Our target is the flagellar assembly factor FliW from an Actinomycetota bacterium: MPVTDEPTPDVHAIRFPEGIPGFPHLTEFTLVEIVENGAFQLLQSLEDPDVAMVVCVPWLFFPDYAPELSDDDRDAIGLDRPEDAVVFCPVTLEPDANRVHLNLMGPFVVHRETLIGRQVVLAESGHPLRATVDLETV

Our starting binder is a nanobody, numbered sequentially along its chain: QVQLQESGGGLVQAGGSLRLSCVASGRSVKDLVFVWFRQAPGKERKFVAAIMGSLTFYAESVKGRFTISRDNAKNTVHLQMNSLKPEDTAVYYCHSVEADGATAYWGKGTQVTVSS

Backbone model:
């Protein structure tokens, strides 16, 4: 199932029933908008205040991004329609170069209505782990 | 282990100014994303300002009045707050997130009270 850019809803809690990589025990998160256009957000654990990461909406930087969910991923999220998928990617900052790297291979995908999600792995599709963006253009 | 300590809060009249500081230990501030949050009594914690590399971002309610900055030599992030209003009254928290990975840190907060 291919998914496209959809607006992130205003949410208080997102559930990842399988946790996230490195933190399989943390299942409840929130998104905090840190840029007024929503390009960058904090994915903040509601269970462990010391767990948070920067995420971003990939289409703002990579408009041709075309992630395709497997049947297993779709079933785990309960995703029937592609327009119900909200997508955001983990970000790594390269501070000296004012540059970020988006993990386009491992996006988070969340159902907009149920707020159930999963970090999916798109390893067979050729999406890069480190897609580079210069921060001066943000 | 990174520790964050806020300072600079206090009581100020409306229209006044305060400068908050967040001193980091254990990591260079240049290697972290910093976010100021605030929490008014009985309200949710809300985003105020962020600094990420050389880029700065602000909540609409504070844009033009508040300035976030980084002093790498003192390993400190500042929030200069001008033209303060009673609705700016809150506990202000310094929050940092590792540039790589999912580790984050919180300060204990500093109280800002703006009287009318």
């Amino acid at each position: 199932m291919p998914v496209t850019d959809e607006p992130t809803p205003d949410v208080h809690a997102i559930r990842f029933p399988e946790g996230i990589p490195g933190f399989p025990h943390l299942t409840e998160f929130t998104l905090v908008e840190i840029v007024e256009n929503g390009a960058f957000q904090l994915l903040q654990s509601l269970e462990d205040p010391d767990v948070a990461m920067v995420v971003c909406v990939p289409w703002l930087f990579f408009p041709d991004y075309a992630p395709e969910l497997s049947d297993d991923d779709r079933d785990a999220i309960g995703l029937d329609r592609p327009e119900d998928a909200v997508v955001f990617c983990p970000v790594t900052l390269e501070p000296d170069a004012n540059r970020v790297h988006l993990n386009l291979m491992g996006p988070f995908v969340v159902h907009r209505e149920t707020l159930i999600g999963r970090q999916v792995v798109l390893a067979e599709s050729g999406h890069p782990l480190r897609a580079t963006v210069d921060l001066e253009t943000v | 282990q990174v520790q964050l300590q806020e300072s600079g809060g206090g009581l100020v009249q409306a229209g006044g100014s305060l400068r908050l500081s967040c001193v980091a230990s254990g990591r260079s501030v240049k290697d972290l994303v910093f976010v100021w949050f605030r929490q008014a009594p009985g309200k949710e914690r809300k985003f105020v300002a962020a600094i990420m590399g050389s880029l700065t971002f602000y909540a609409e309610s504070v844009k033009g009045r508040f300035t976030i900055s980084r002093d790498n030599a003192k390993n400190t992030v500042h929030l200069q707050m001008n033209s303060l209003k009673p609705e700016d009254t809150a506990v202000y928290y310094c929050h940092s997130v590792e540039a790589d990975g999912a580790t984050a840190y919180w300060g204990k907060g500093t109280q800002v009270t703006v009287s009318s």

All the structures and binding effects we discuss are computed, and none has been measured.

We begin with G101W, in the binder's CDR3 loop, and it underperforms badly in silico. The original glycine only grazes target A52 and M53, and with tryptophan there, the binder cannot be placed reliably. Perhaps the loop has no room for so large a ring, or needs some of glycine's backbone freedom. We keep the starting design.

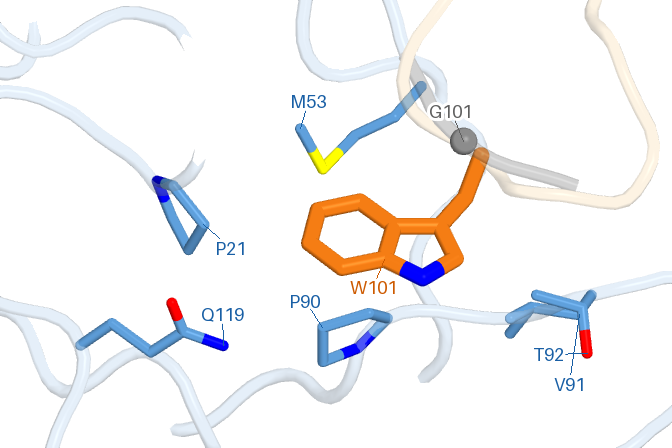
G101W near target M53, V91 and T92, with the old side chain in gray, the new in orange and target residues in blue. Dashes in these pictures mark polar contacts in a single prediction; some don't hold up in repeat predictions, and the text doesn't count them.

The second round pairs M52G in CDR2 with D100Y in CDR3, and the calculation strongly disfavors it. Beforehand, the methionine rests against target F40 and L93, and the aspartate against target T92. Afterward, we have no trustworthy complex to inspect. Stripping a side chain from a hydrophobic patch is a plausible cost, but we cannot separate it from the effect of the tyrosine.

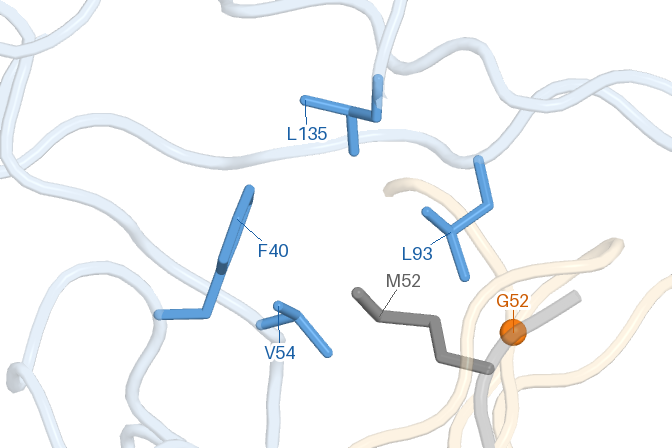
M52G with target F40, V54, L93 and L135.

Next comes G101L, and the modelled interface deteriorates sharply. Glycine's faint contact with target A52 and M53 again gives way to an uncertain placement. Leucine is smaller than tryptophan and has no ring, which suggests that the difficulty in this CDR3 extends to bulky side chains more generally.

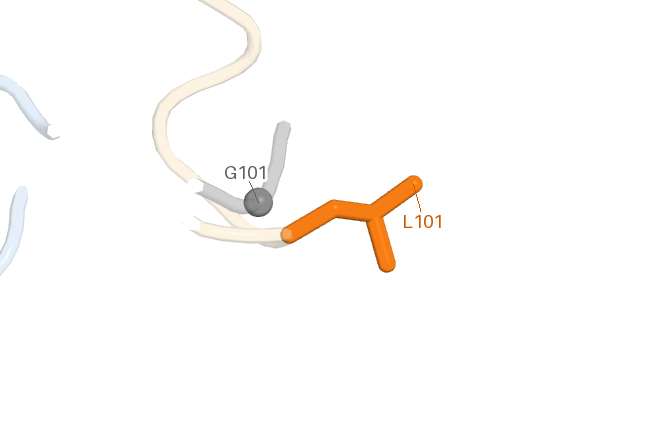
G101L, with no target residue near enough to be drawn.

One position along, A102F also falls far behind the starting design in silico. The alanine nestles against target F23 and M53, while its backbone hydrogen bonds to that of target A52. Phenylalanine yields no dependable model. Although its chemistry suits those hydrophobic neighbors, it may be too big for a spot where the two backbones come so close.

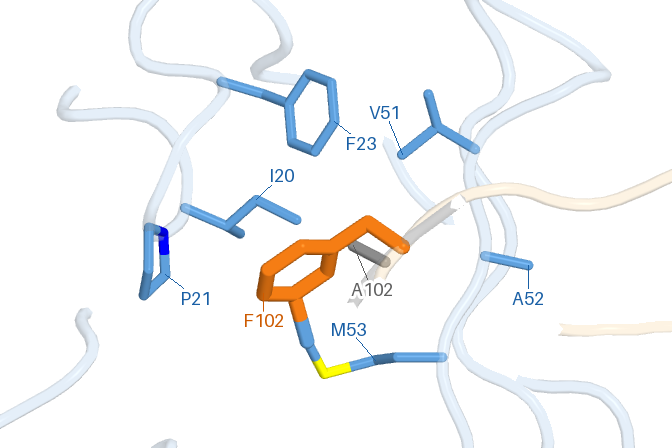
A102F among target P21, F23, A52 and M53.

Round five combines V97F and A99F in CDR3, and the pair is expected to hurt binding greatly. Binder V97 sits on target L42, A52 and M53, and binder A99 meets target L93 through both packing and a backbone hydrogen bond. With the phenylalanines, the docking becomes uncertain. Crowding is a reasonable guess, though either ring could be responsible.

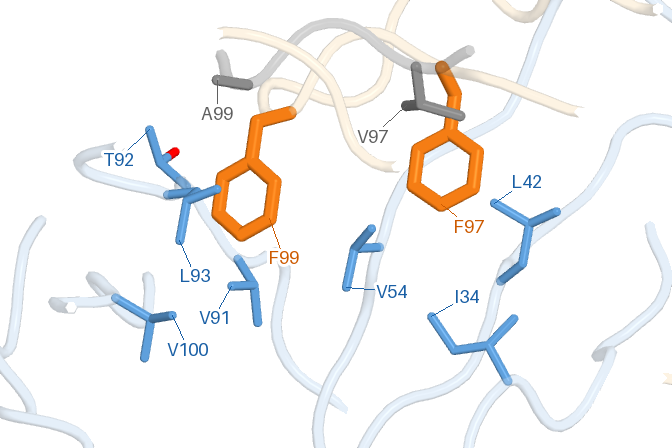
V97F and A99F with target L42, V54, T92 and L93.

Now we take H95S together with G101V, both in CDR3, and the result is heavily disfavored by the calculation. The histidine hydrogen bonds to target Q44, which a short serine might not reach, and valine adds branching beside target A52 and M53. With no reliable structure, we cannot divide the blame. The start remains the best design so far.

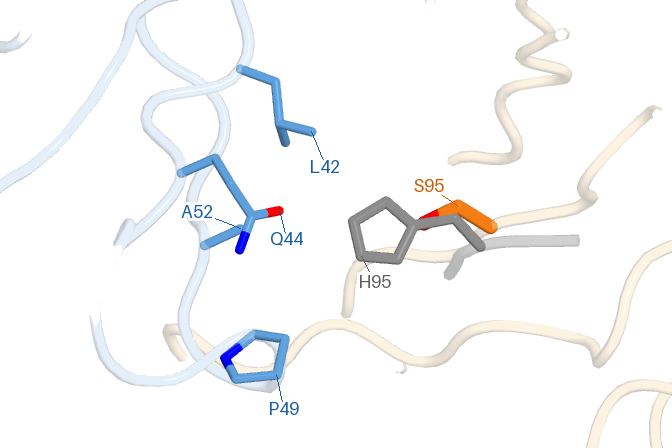
H95S with target L42, Q44, P49 and A52.

Round seven is D100S, in CDR3, and it outperforms the starting design in silico. Both aspartate and serine lie against target T92, so the contacts do not explain the gain. One possibility is that a small, neutral side chain is easier to bring against this acidic target. We carry D100S forward.

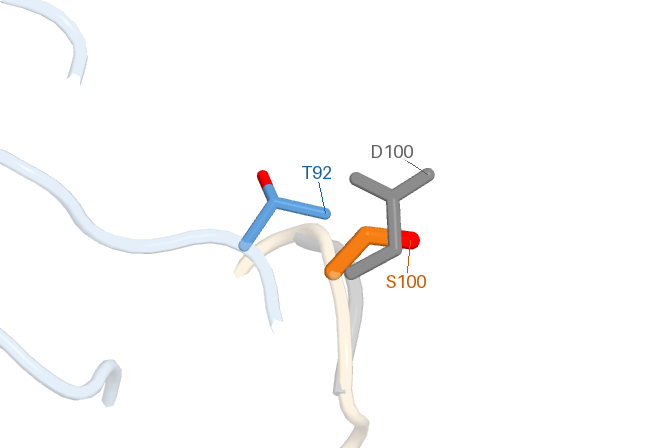
D100S beside target T92.

On that background we try A102R, and the modelled interface deteriorates. Arginine keeps alanine's packing with target F23 and M53 and its backbone bond to target A52. It even adds hydrogen bonds to target Q119 and the backbone of target P21. However, binder S100 loses touch with target T92. As with phenylalanine, extra bulk may unsettle the loop, and the new bonds do not make up the cost. Alanine stays.

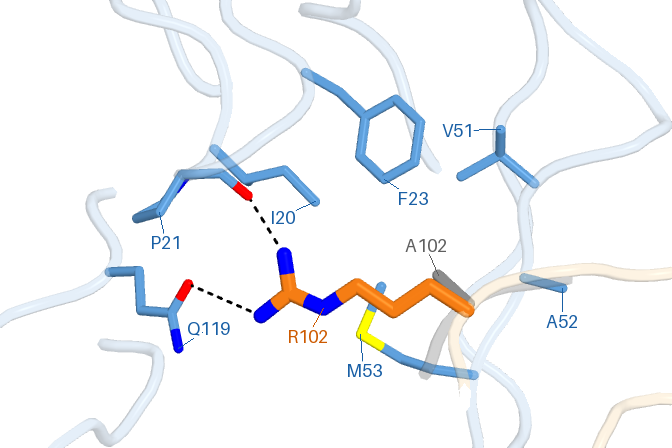
A102R with target P21, F23, M53 and Q119.

Round nine joins M52V in CDR2 to A99Y in CDR3, and it underperforms by a wide margin in silico. In the starting complex, both positions touch target L93, and the methionine also reaches target F40. The mutant has no credible placement. Valine may be too short, tyrosine too large, or both, and we keep neither.

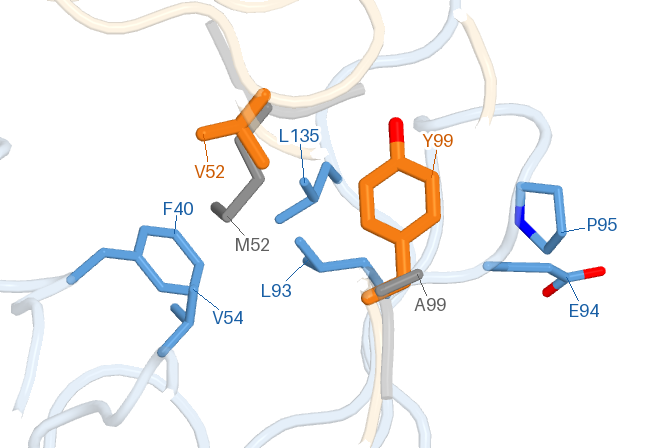
M52V and A99Y with target F40, L93, P95 and L135.

We turn to F57N in CDR2, and the modelled interface improves greatly. Phenylalanine leans on target I34 and V35. Asparagine retains those contacts, extends to target E36 and hydrogen bonds to the backbone of target E33. This suggests that the site rewards a polar group able to pair with exposed backbone, despite the hydrophobic side chains nearby.

Other shifts may contribute. Binder D31 gains contact with target P95, binder M52 reaches target L135, and binder E60 is no longer close to the like charge of target E36. In the framework, binder F47 moves from target I34 to target V32, which binder F37 leaves. The best design so far now carries F57N and D100S.

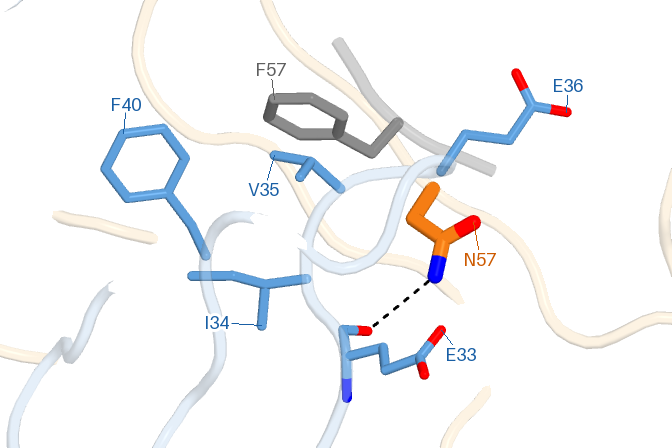
F57N alongside target E33, I34, V35 and E36.

Round eleven puts A99Y and A104Y into CDR3, a combination expected to hurt severely. The alanines make backbone hydrogen bonds with target L93 and D50, respectively, and binder A104 also fits against target D50 and A52. With the tyrosines, no convincing complex emerges. Large rings may keep the backbones apart, though neither mutation is tested alone.

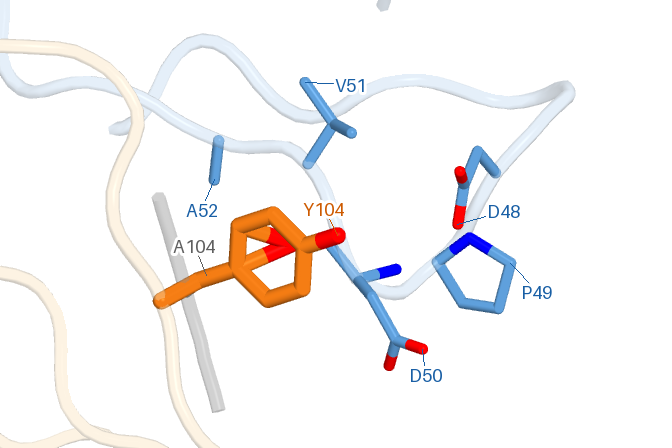
A104Y near target P49, D50, V51 and A52.

With T103N, also in CDR3, the computed result is essentially unchanged. Threonine only brushes target D50 and A52, and asparagine does the same. Exchanging modest polar side chains seems to matter little when neither engages the target, so we stay with threonine.

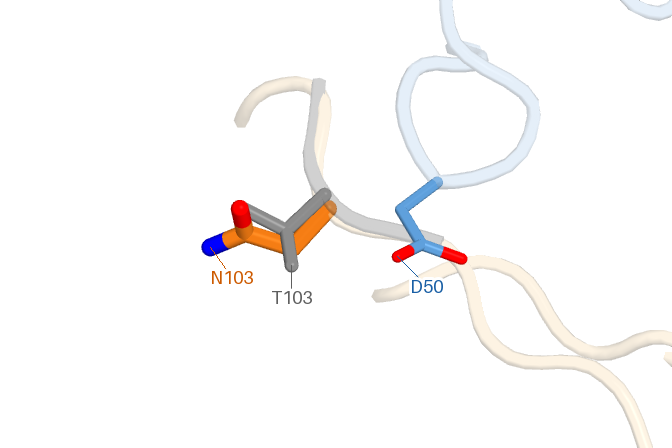
T103N beside target D50.

Round thirteen combines N57H in CDR2 with G101V in CDR3, and it comes out about level in silico. Histidine lies along target E33 through E36 but lacks asparagine's hydrogen bond, while valine just skims target A52. Binder A99 gains contact with target T92, yet the backbone bonds from binder A99 and A102 disappear, as does the contact between binder M52 and target L135.

The contacts do not explain why these losses cost so little. We do learn that valine at binder position 101 is tolerated in this setting, so glycine is not an absolute requirement. Neither mutation is carried forward.

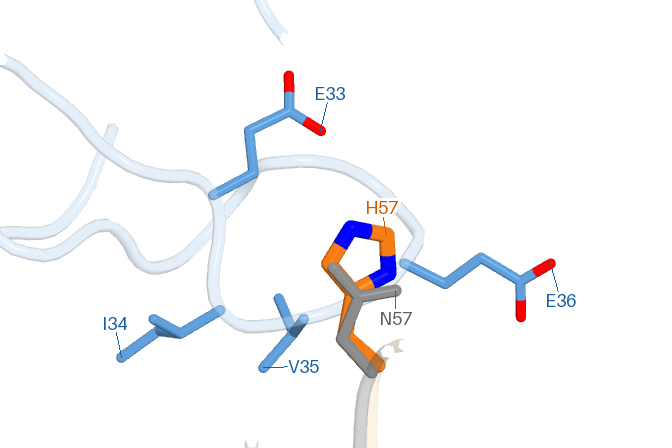
N57H with target E33, I34, V35 and E36.

Next are A99D and T103H in CDR3, and together they are favored by the calculation. Aspartate preserves alanine's backbone bond and packing with target L93 and also reaches target P95. Histidine settles against target F23, an aromatic partner that threonine did not engage.

CDR1 rearranges too. Binder L32 now meets target L93, P95 and L135, while binder K30 loses its salt bridge to target D96, and binder D31 and V33 leave target P95 and V54. The new packing plausibly outweighs those losses, but we cannot credit either mutation alone. Both join the best design so far.

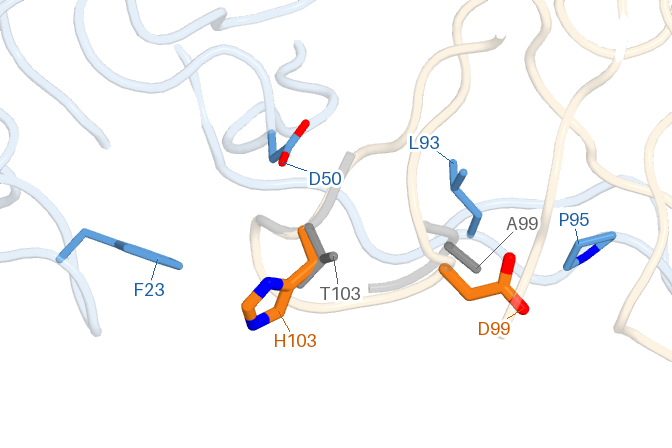
A99D and T103H with target F23, D50, L93 and P95.

Round fifteen brings V33A in CDR1 and A104G in CDR3, and the modelled interface deteriorates steeply. Binder position 33 makes only glancing contact before and after. Glycine at 104 keeps the backbone bond to target D50 but gives up alanine's packing against target D50 and A52. Binder L32 also leaves its hydrophobic patch. Binder L55 gains target F40 and binder K63 forms a salt bridge with target E36, but these apparently cannot replace the lost packing. We drop the pair without knowing which mutation costs more.

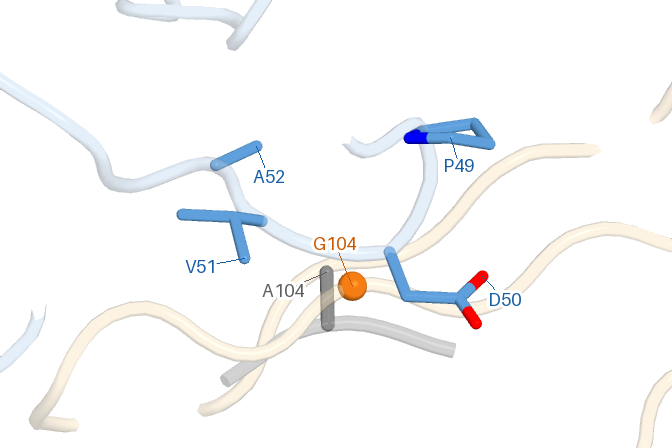
A104G with target P49, D50, V51 and A52.

Then we have K30R in CDR1, which underperforms the best design so far in silico. Lysine scarcely reaches target P95, whereas arginine forms a salt bridge with target D96. Binder D31, V33 and L55 pick up contacts as well, but binder L32 comes away from target L93, P95 and L135. The likely lesson is that an exposed charge pair can be worth less than the hydrophobic packing it displaces.

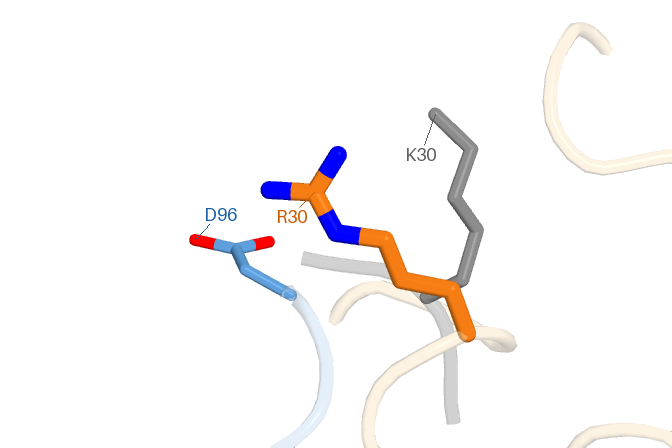
K30R beside target D96.

In CDR2, L55V is disfavored by the calculation. Valine keeps leucine's contacts with target V35 and V138 and adds target L135, and binder V33, M52 and S54 gain interactions too. Meanwhile, binder L32 loses target L135, binder M52 loses target V35, and the backbone bond between binder T56 and target E36 breaks. The shorter, beta-branched residue may seat the loop less well, and we retain leucine.

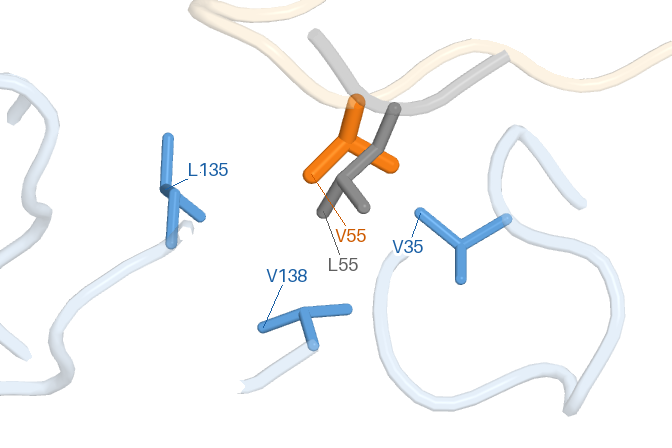
L55V among target V35, L135 and V138.

Round eighteen makes the same substitution in CDR1, L32V, and it is expected to hurt. Leucine spans target L93, P95 and L135, while valine manages only a light touch on target L93. Binder K30 regains its salt bridge with target D96, but binder H103 loses target F23. This patch appears to need leucine's reach as well as its hydrophobicity, so leucine stays.

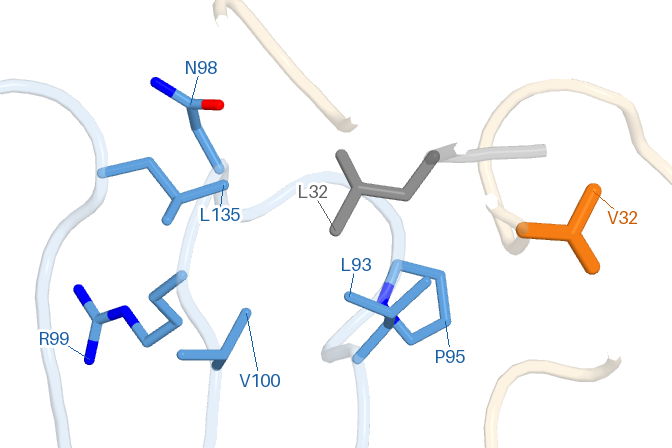
L32V with target L93, P95 and L135.

The best design overall carries F57N, A99D, D100S and T103H, and it far outperforms the start in silico, with a confidently predicted interface. Here is its sequence: QVQLQESGGGLVQAGGSLRLSCVASGRSVKDLVFVWFRQAPGKERKFVAAIMGSLTNYAESVKGRFTISRDNAKNTVHLQMNSLKPEDTAVYYCHSVEDSGAHAYWGKGTQVTVSS

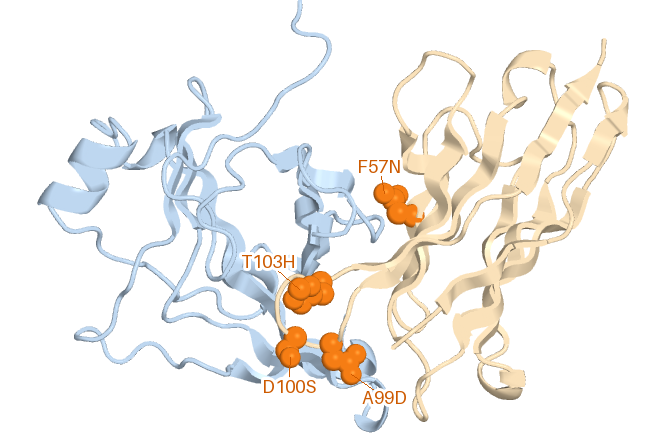
The whole final complex, with the target in pale blue, the binder in pale orange and the side chains changed from the start as orange spheres.

So what does FliW want from a binder? The predictions favor a CDR3 that lies close enough for binder positions 99, 102 and 104 to pair with the backbones of target L93, A52 and D50. They favor alanine at 102 and 104, serine over aspartate at 100, and aspartate at 99 together with histidine at 103. Alongside these, binder V97 rests on target A52, while binder H95 and W106 hydrogen bond to target Q44 and the backbone of target P49.

In the other loops, the predictions favor a polar residue at binder position 57, where asparagine bonds to the backbone of target E33. They also favor hydrophobic side chains with enough reach: binder L32 for target L93, P95 and L135, binder L55 for target V35 and V138, and probably binder M52 for target F40.

What they discourage is bulk at binder positions 101 and 102, shorter side chains at 32 and 55 and, on the evidence of paired mutations only, aromatic rings at 97, 99 and 104. They also caution us that a new hydrogen bond or salt bridge may not pay when it costs packing elsewhere.